The binder covered two kinds of surface on its target, a DUF7674 family protein from Burkholderiales genera incertae sedis. Its first strand paired with a strand near the target's N-terminus, while its first helix lay across a mostly helical patch of aromatic, aliphatic and charged side chains. All structures and binding effects here were computed, not measured in a laboratory.

Target sequence: MTQAVQDIQFRATRAGAASVRGAALPLPSDFALFSEAPAPVLHQPQEVMALLAQACPSFAPEWLEHQRAHGHTLLYIAASAFAHHLLSLCKAGDASCFEAVAACLERAFRDGSQAVREFATIGVLEGVQNVWSSDGADADHFRRHLGSEGQRWWQSLTDFWSGKVPYVGYAA

Starting binder: MIIIDLEKKRILKELAEEEDADIEVNFRYNPEDDEVEVTLTLLDDGKETKGKLKANPNGKVSVNDLIKLFNVLL

Here is the predicted structure of the unmutated complex.
Amino acid sequence: MTQAVQDIQFRATRAGAASVRGAALPLPSDFALFSEAPAPVLHQPQEVMALLAQACPSFAPEWLEHQRAHGHTLLYIAASAFAHHLLSLCKAGDASCFEAVAACLERAFRDGSQAVREFATIGVLEGVQNVWSSDGADADHFRRHLGSEGQRWWQSLTDFWSGKVPYVGYAA
Amino acid sequence: MIIIDLEKKRILKELAEEEDADIEVNFRYNPEDDEVEVTLTLLDDGKETKGKLKANPNGKVSVNDLIKLFNVLL
């Protein structure tokens, strides 16, 4: 049997205009909500990018240019660029920053606000999964450096896309 | 099949905020061509652009291709 033509529609609207309008159920986000943590050390996603640029100095010029052009906006694009940068390092045989990068992510997962944890997961980890798989690269070369929280969120993304859990961060 | 992943949803929301615009994205996959036709539409005035993109084996389109198409729209 041949595949049918697929049509998929998505609307990206300005803040407050697009959420739950027309939703039949009170749906949670596609990402887990945490109970309130102790006062978080990392509050905003741009702090994650700054730490990653410190952990991976070869990326710092690209992060500086992003800040010049966009300030603190388009951070998910910055994370995608970082995933490409890590791929280029991996292809050059240079994994020297990978443990430091993974440690920054571990800190973000343990000590970050909800926005920071969501960005670390959907921006950085999913970005690496997407960029590297699109290239045919084996993302285990990066994944194996992740600490325990990093590996838990990495697996949750994988499980979400395989249909095993209803949202990223689900505790089965 | 074609998947709009969470990363792309976040990127499109960021772009909508940056441009102060509401955007509709339509993906049409034609299995005969093994290509994805993407249509980006500004909802305020209906201005649109179309492009044909490749999906990778897991059914996702690249961020860079999507951004290039978005830049043509604006």

Each round mutated the best binder so far, called the parent, and was judged against it.

## Round 1: Position 27

Phe27Met changed a strand residue whose backbone hydrogen-bonded to target Ile8. The predicted effect was much stronger binding, and this became the parent. Met27 kept the same bond, and binder Asp22 gained a salt bridge to target Arg11, but the contacts hardly explained so large a gain.

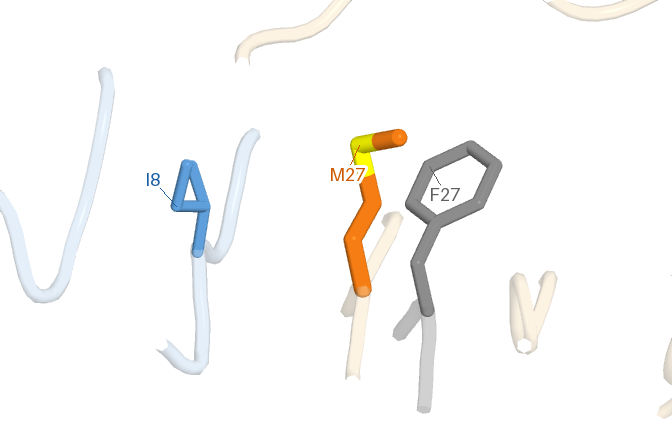
Phe27Met beside target Ile8, with the old side chain gray, the new one orange and target residues blue. The close-ups each come from a single predicted structure, whose polar contacts are dashed; only those that persist from model to model count as bonds in the text.

## Round 2: Positions 2, 3, 21 and 64

Ile2Phe, Ile3His, Ala21Met and Asn64Asp came together. On the target, Ile2 had grazed Gln6 and Ile8, Ile3 had packed against Phe160 and Trp161, Ala21 had paired backbones with Arg14, and Asn64 had brushed His84. The set left a stronger predicted binder, the new parent. Phe2 made a backbone hydrogen bond to target Gln9, while the other three touched little. That bond may have helped, though no mutation was tested alone.

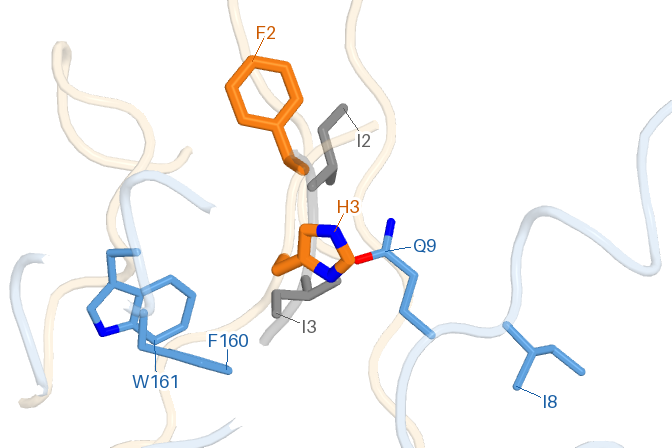
Ile2Phe and Ile3His with target Ile8, Gln9, Phe160 and Trp161.

## Round 3: Positions 1, 13 and 28

Met1Gly, Lys13Leu and Arg28His replaced residues that only skimmed target Gln9, Ala12 and Asp7, respectively. The computed consequence was a large loss of binding. Gly1 had no stable partner, but Leu13 packed against target Ala12, Gly16 and Ala18, and His28 hydrogen-bonded to Asp7. Contacts lost elsewhere, including binder Asn26's with Asp7, may have outweighed these gains.

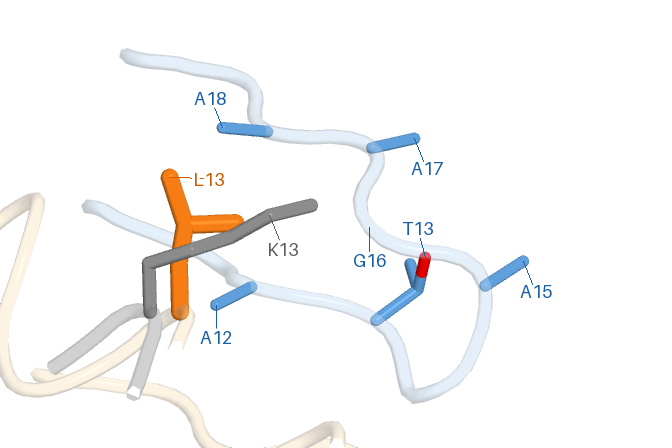
Lys13Leu near target Ala12, Gly16 and Ala18.

## Round 4: Positions 4, 11, 13 and 17

Ile4Leu and Ile11Val altered residues packed against target Phe10 and the Tyr76–Ile77 pair, respectively. Alongside them, Lys13Arg and Glu17Lys changed residues at the fringe, near target Ala12 and Arg14. With these adopted, the target was predicted to be held far more weakly. Leu4 and Val11 kept their partners, and Arg13 and Lys17 made only glancing contacts. Added positive charge near target Arg14 was one possible cause.

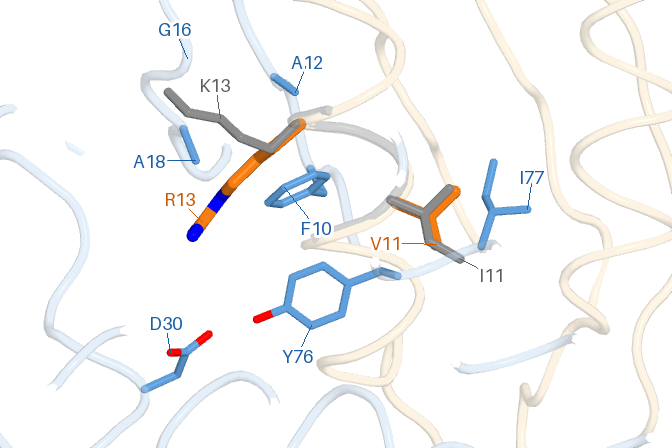
Lys13Arg and Ile11Val with target Ala12, Tyr76 and Ile77.

## Round 5: Positions 2, 9 and 10

Phe2His, Lys9Val and Arg10Lys were combined. Phe2 had bonded through its backbone to target Gln9, and Lys9 had rested on Phe10. Arg10 had formed salt bridges with target Asp30 and Glu118 while packing against Tyr76 and Ile122. Once these were introduced, modelled binding weakened sharply. His2 lost the backbone bond, Val9 stayed on Phe10, and Lys10 kept the packing but bridged only to Glu118. Lysine may have been a poor substitute for the broader guanidinium group, though the blame could not be assigned.

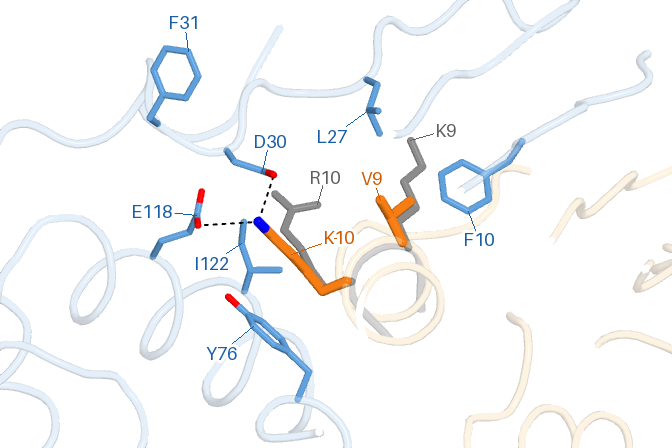
Arg10Lys and Lys9Val with target Phe10, Asp30, Tyr76 and Glu118.

## Round 6: Positions 5, 13, 16 and 43

This round brought Asp5Asn, Lys13Arg, Ala16Val and Leu43Arg. Asp5 had sat near the like charge of target Glu126, Ala16 had packed against Ala12, and Lys13 and Leu43 had grazed Ala12 and Arg11. The expected effect was far weaker binding. The binder could not be placed reliably, leaving no contacts to interpret, though valine might have crowded the strand where alanine fitted.

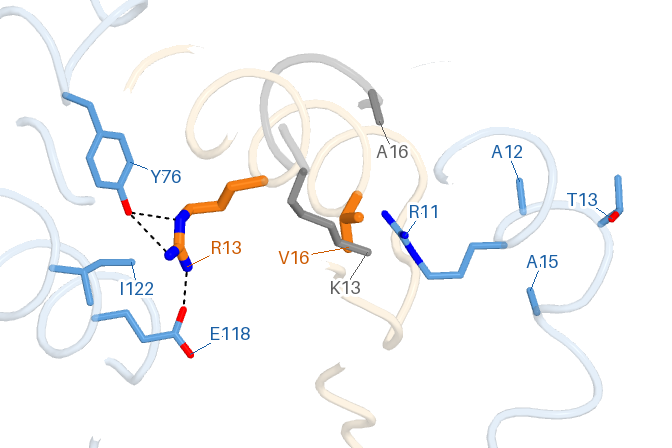
Lys13Arg and Ala16Val near target Arg11, Ala12 and Thr13.

## Round 7: Positions 16, 18 and 20

Ala16Gln, Glu18Ile and Asp20Ser came next. Ala16 had lain against target Ala12, Glu18 had brushed Thr73 and Leu74, and Asp20 had held Arg14 by a salt bridge and a backbone hydrogen bond. They left a much weaker predicted binder, with no trustworthy pose. Bulk at position 16 and the loss of charge facing target Arg14 were both plausible causes.

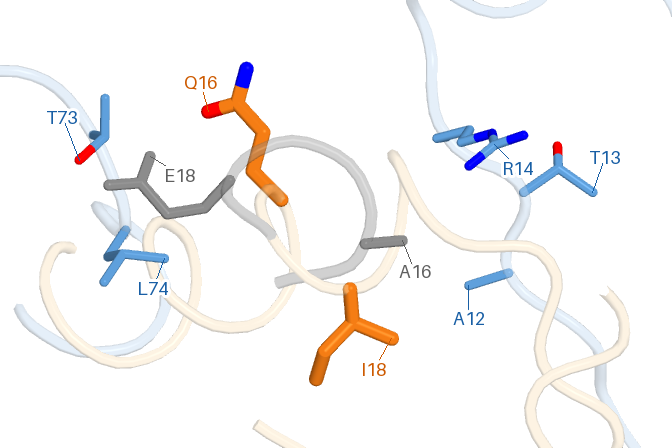
Ala16Gln and Glu18Ile laid onto the parent's pose, near target Ala12, Thr73 and Leu74.

## Round 8: Position 18

Glu18His tested that light contact with target Thr73 and Leu74 on its own. The computed consequence was a loss of binding. His18 packed more closely against both, so the local contacts gave no explanation; glutamate's charge may have mattered more than the extra packing.

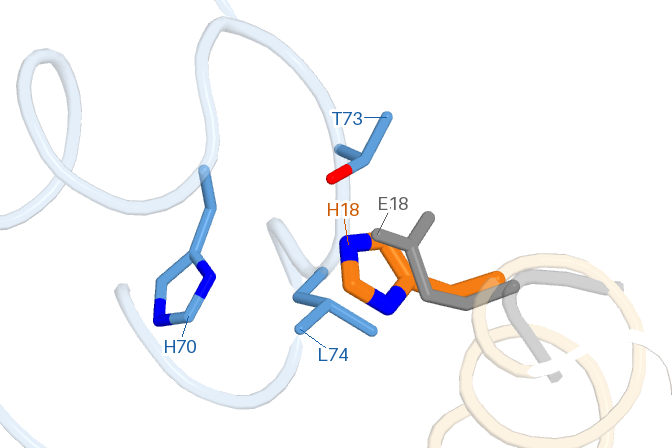
Glu18His beside target His70, Thr73 and Leu74.

## Round 9: Positions 6, 10 and 43

Leu6Tyr, Arg10Ser and Leu43Trp were made together. Leu6 had nestled among target Asp30, Ile122, Phe160 and Trp161, Arg10 had bridged Asp30 and Glu118, and Leu43 had skimmed Arg11. With them in place, the predicted hold on the target was far looser, and no dependable pose emerged. Tyrosine may have overfilled the leucine's pocket, and serine could not supply arginine's charge or reach.

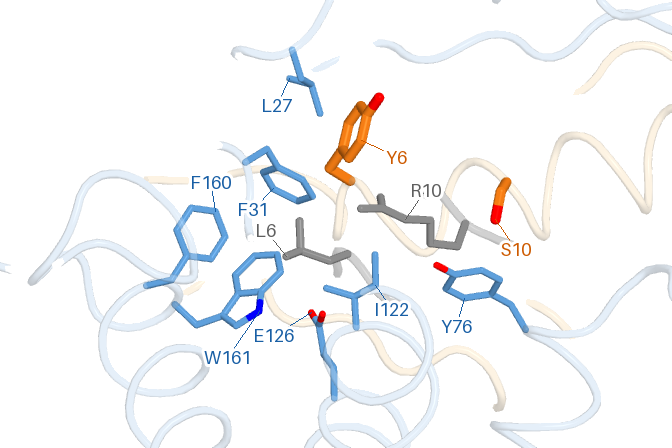
Leu6Tyr and Arg10Ser with target Tyr76, Ile122, Phe160 and Trp161.

## Round 10: Position 14

Glu14Trp replaced a helix residue that packed along target Leu74 to Tyr76 and hydrogen-bonded to the backbone of Leu75 and Tyr76. On its introduction, modelled binding fell steeply, and the binder's placement became uncertain. The carboxylate had probably capped exposed amides at the start of a target helix, which a bulky indole could not do.

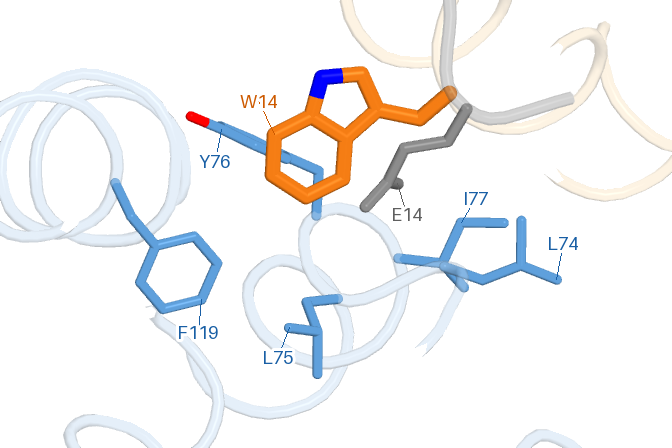
Glu14Trp laid onto the parent's pose, against target Leu74, Leu75, Tyr76 and Ile77.

## Round 11: Position 26

Asn26Asp changed a strand residue that lay against target Asp7 and Ile8 and hydrogen-bonded to the Ile8 backbone. The predicted effect was much weaker binding. Asp26 found no stable partner, the pose shifted, and binder Ile4, Leu12 and Ala16 came off the target strand. Aspartate lacked asparagine's hydrogen-bond donor and was probably repelled by target Asp7.

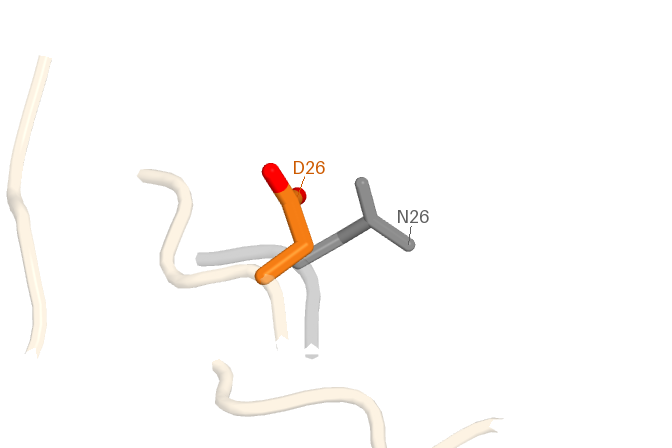
Asn26Asp with the parent laid onto the new pose and no target residue close enough to draw.

## Round 12: Position 5

Asp5Arg reversed the charge next to target Glu126. It left a weaker predicted binder. Arg5 packed against target Asn130 and Trp161 without forming a salt bridge to Glu126, and binder Asn56 and Lys60 lost hydrogen bonds to target Ser134 and Asn130. The long side chain may have disturbed this polar cluster.

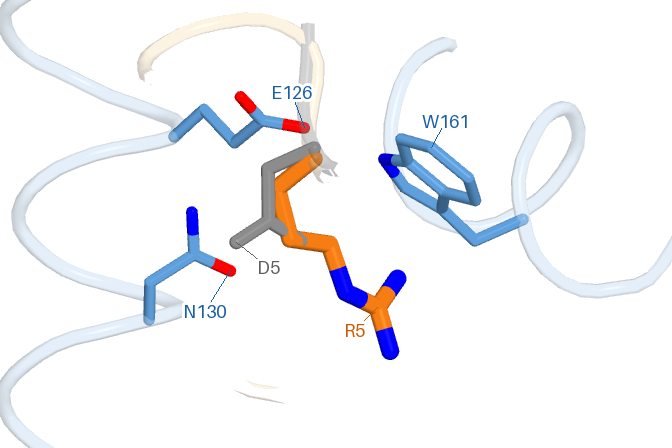
Asp5Arg with target Glu126, Asn130 and Trp161.

## Round 13: Position 7

Glu7Leu replaced a residue that hydrogen-bonded to target Asn130 and, through its backbone, to Glu126. The computed consequence was a loss of binding. Leu7 kept the backbone bond and packed against target Tyr76 and Glu126, but both it and binder Lys60 let go of Asn130. The modest new packing apparently did not repay that loss.

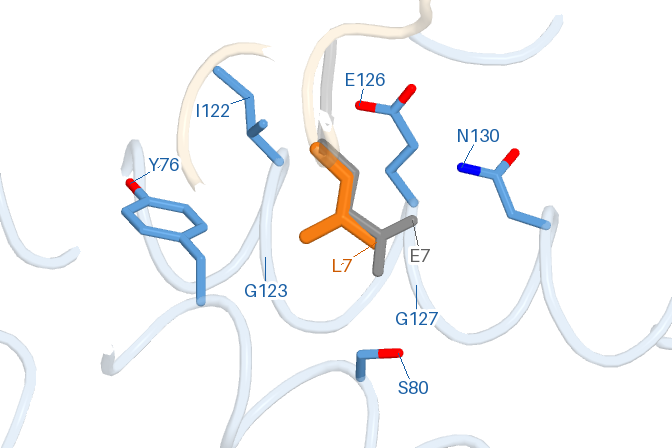
Glu7Leu among target Tyr76, Glu126 and Asn130.

## Round 14: Position 12

Leu12Met altered a helix residue packed against target Phe10. With it adopted, the target was expected to be held much more weakly. Met12 still touched Phe10, but binder Ile4 no longer did, and binder Asn26 left target Asp7. Branched leucine may have braced the strand better than flexible methionine.

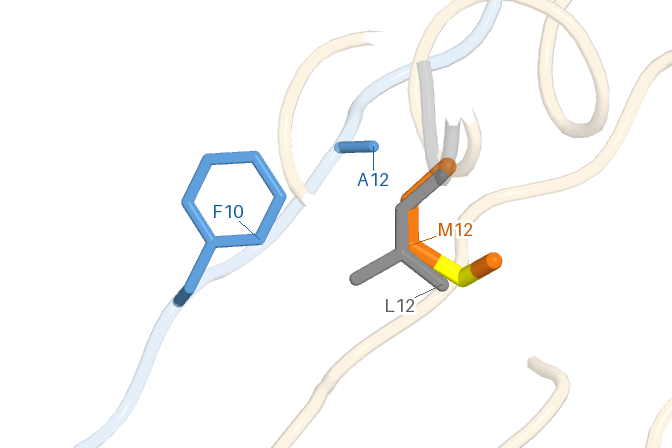
Leu12Met beside target Phe10 and Ala12.

## Round 15: Positions 16, 17, 26 and 60

Ala16Val, Glu17Gln, Asn26Asp and Lys60Gln were combined. On the target, Ala16 had touched Ala12, Glu17 had grazed Arg14 and Ala15, Asn26 had bonded to Ile8, and Lys60 to Asn130. Once they were introduced, predicted binding dropped greatly, with no credible pose. Asn26Asp had done heavy damage alone and may have sufficed here.

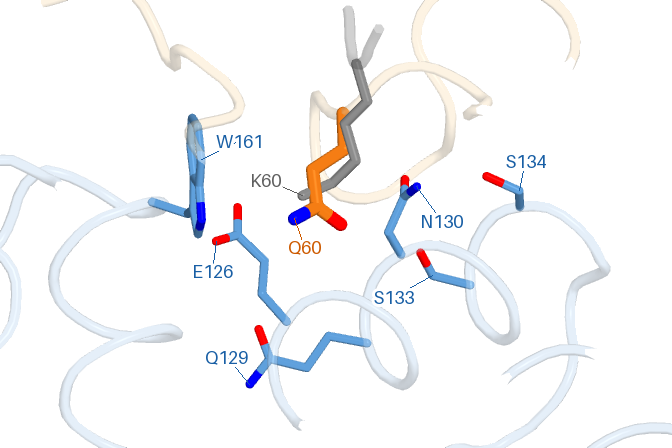
Lys60Gln near target Asn130, Ser133 and Ser134.

## Round 16: Positions 5, 7 and 9

Asp5Ser, Glu7Phe and Lys9Gln replaced the acid near target Glu126, the acid bonded to Asn130 and the lysine resting on Phe10. The expected effect was stronger binding, and this became the parent. Ser5 hydrogen-bonded to target Asn130, Gln9 stayed on Phe10, and Phe7 spread over Ser80, Gly123, Glu126, Gly127 and Asn130. The glycines presumably left a flat shelf that suited a ring better than leucine, while serine relieved the repulsion without arginine's bulk. Their separate contributions remained unknown.

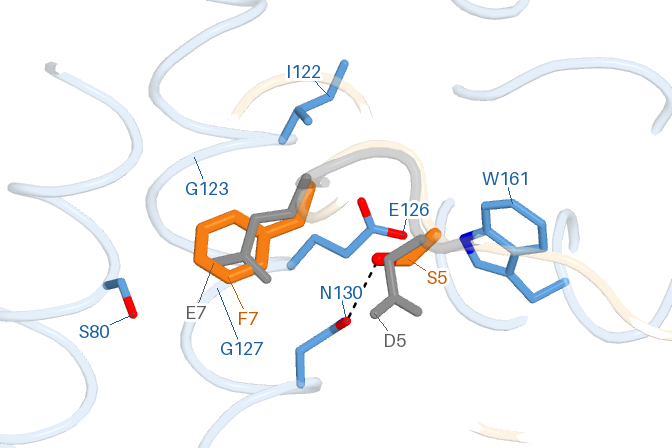
Glu7Phe and Asp5Ser with target Ser80, Gly123, Glu126, Gly127 and Asn130.

## Round 17: Positions 4, 11 and 33

Ile4Leu, Ile11Val and Asp33Thr were tried together. Ile4 had by now only brushed target Gln9, Phe10 and Trp161, Ile11 had packed against Tyr76 and Ile77, and Asp33 had no stable partner. They left an about equally good predicted binder, so the parent stayed. Leu4 packed against Phe10, the shorter Val11 lost Ile77, and Thr33 remained unengaged. This hinted that Lys13Arg or Glu17Lys had caused the loss in round 4, although the parent differed.

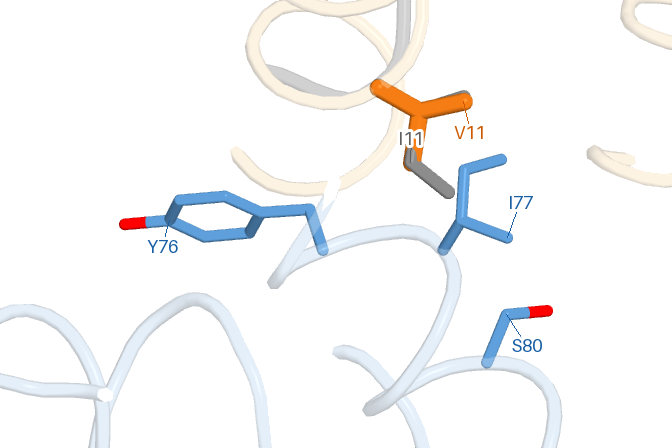
Ile11Val with target Tyr76, Ile77 and Ser80.

## What the target asked for

The best design came from round 16, with a confidently modelled interface and far stronger predicted binding than the start. It carried Ile2Phe, Ile3His, Asp5Ser, Glu7Phe, Lys9Gln, Ala21Met, Phe27Met and Asn64Asp.

Final binder: MFHISLFKQRILKELAEEEDMDIEVNMRYNPEDDEVEVTLTLLDDGKETKGKLKANPNGKVSVDDLIKLFNVLL

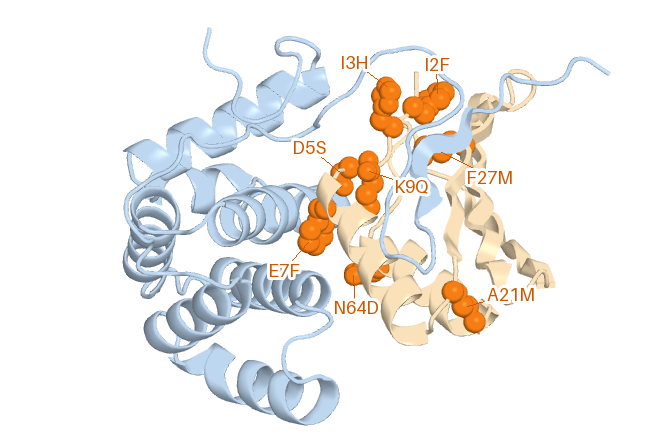
The final complex, with the target pale blue, the binder pale orange and side chains that differ from the start as orange spheres.

Along the strand, the predictions favored backbone pairing through binder positions 23 and 25, methionine at 27 and a neutral amide at 26, beside target Asp7. On the helix, single mutations supported Glu14 against the target's Leu75–Tyr76 backbone, Leu12 on Phe10 and Glu18 by Thr73.

Combined mutations pointed less firmly to leucine at 6 against target Ile122 and Trp161, arginine at 10 for Glu118, and a branched aliphatic residue at 11 on Tyr76. They also suggested a small polar residue at 5, an aromatic ring at 7 over the target's glycines and alanine at 16.

The predictions argued against an acid at binder position 26, tryptophan at 14, methionine at 12, histidine at 18, arginine at 5 and leucine at 7, and more tentatively against bulk at 16 or added positive charge near target Arg14.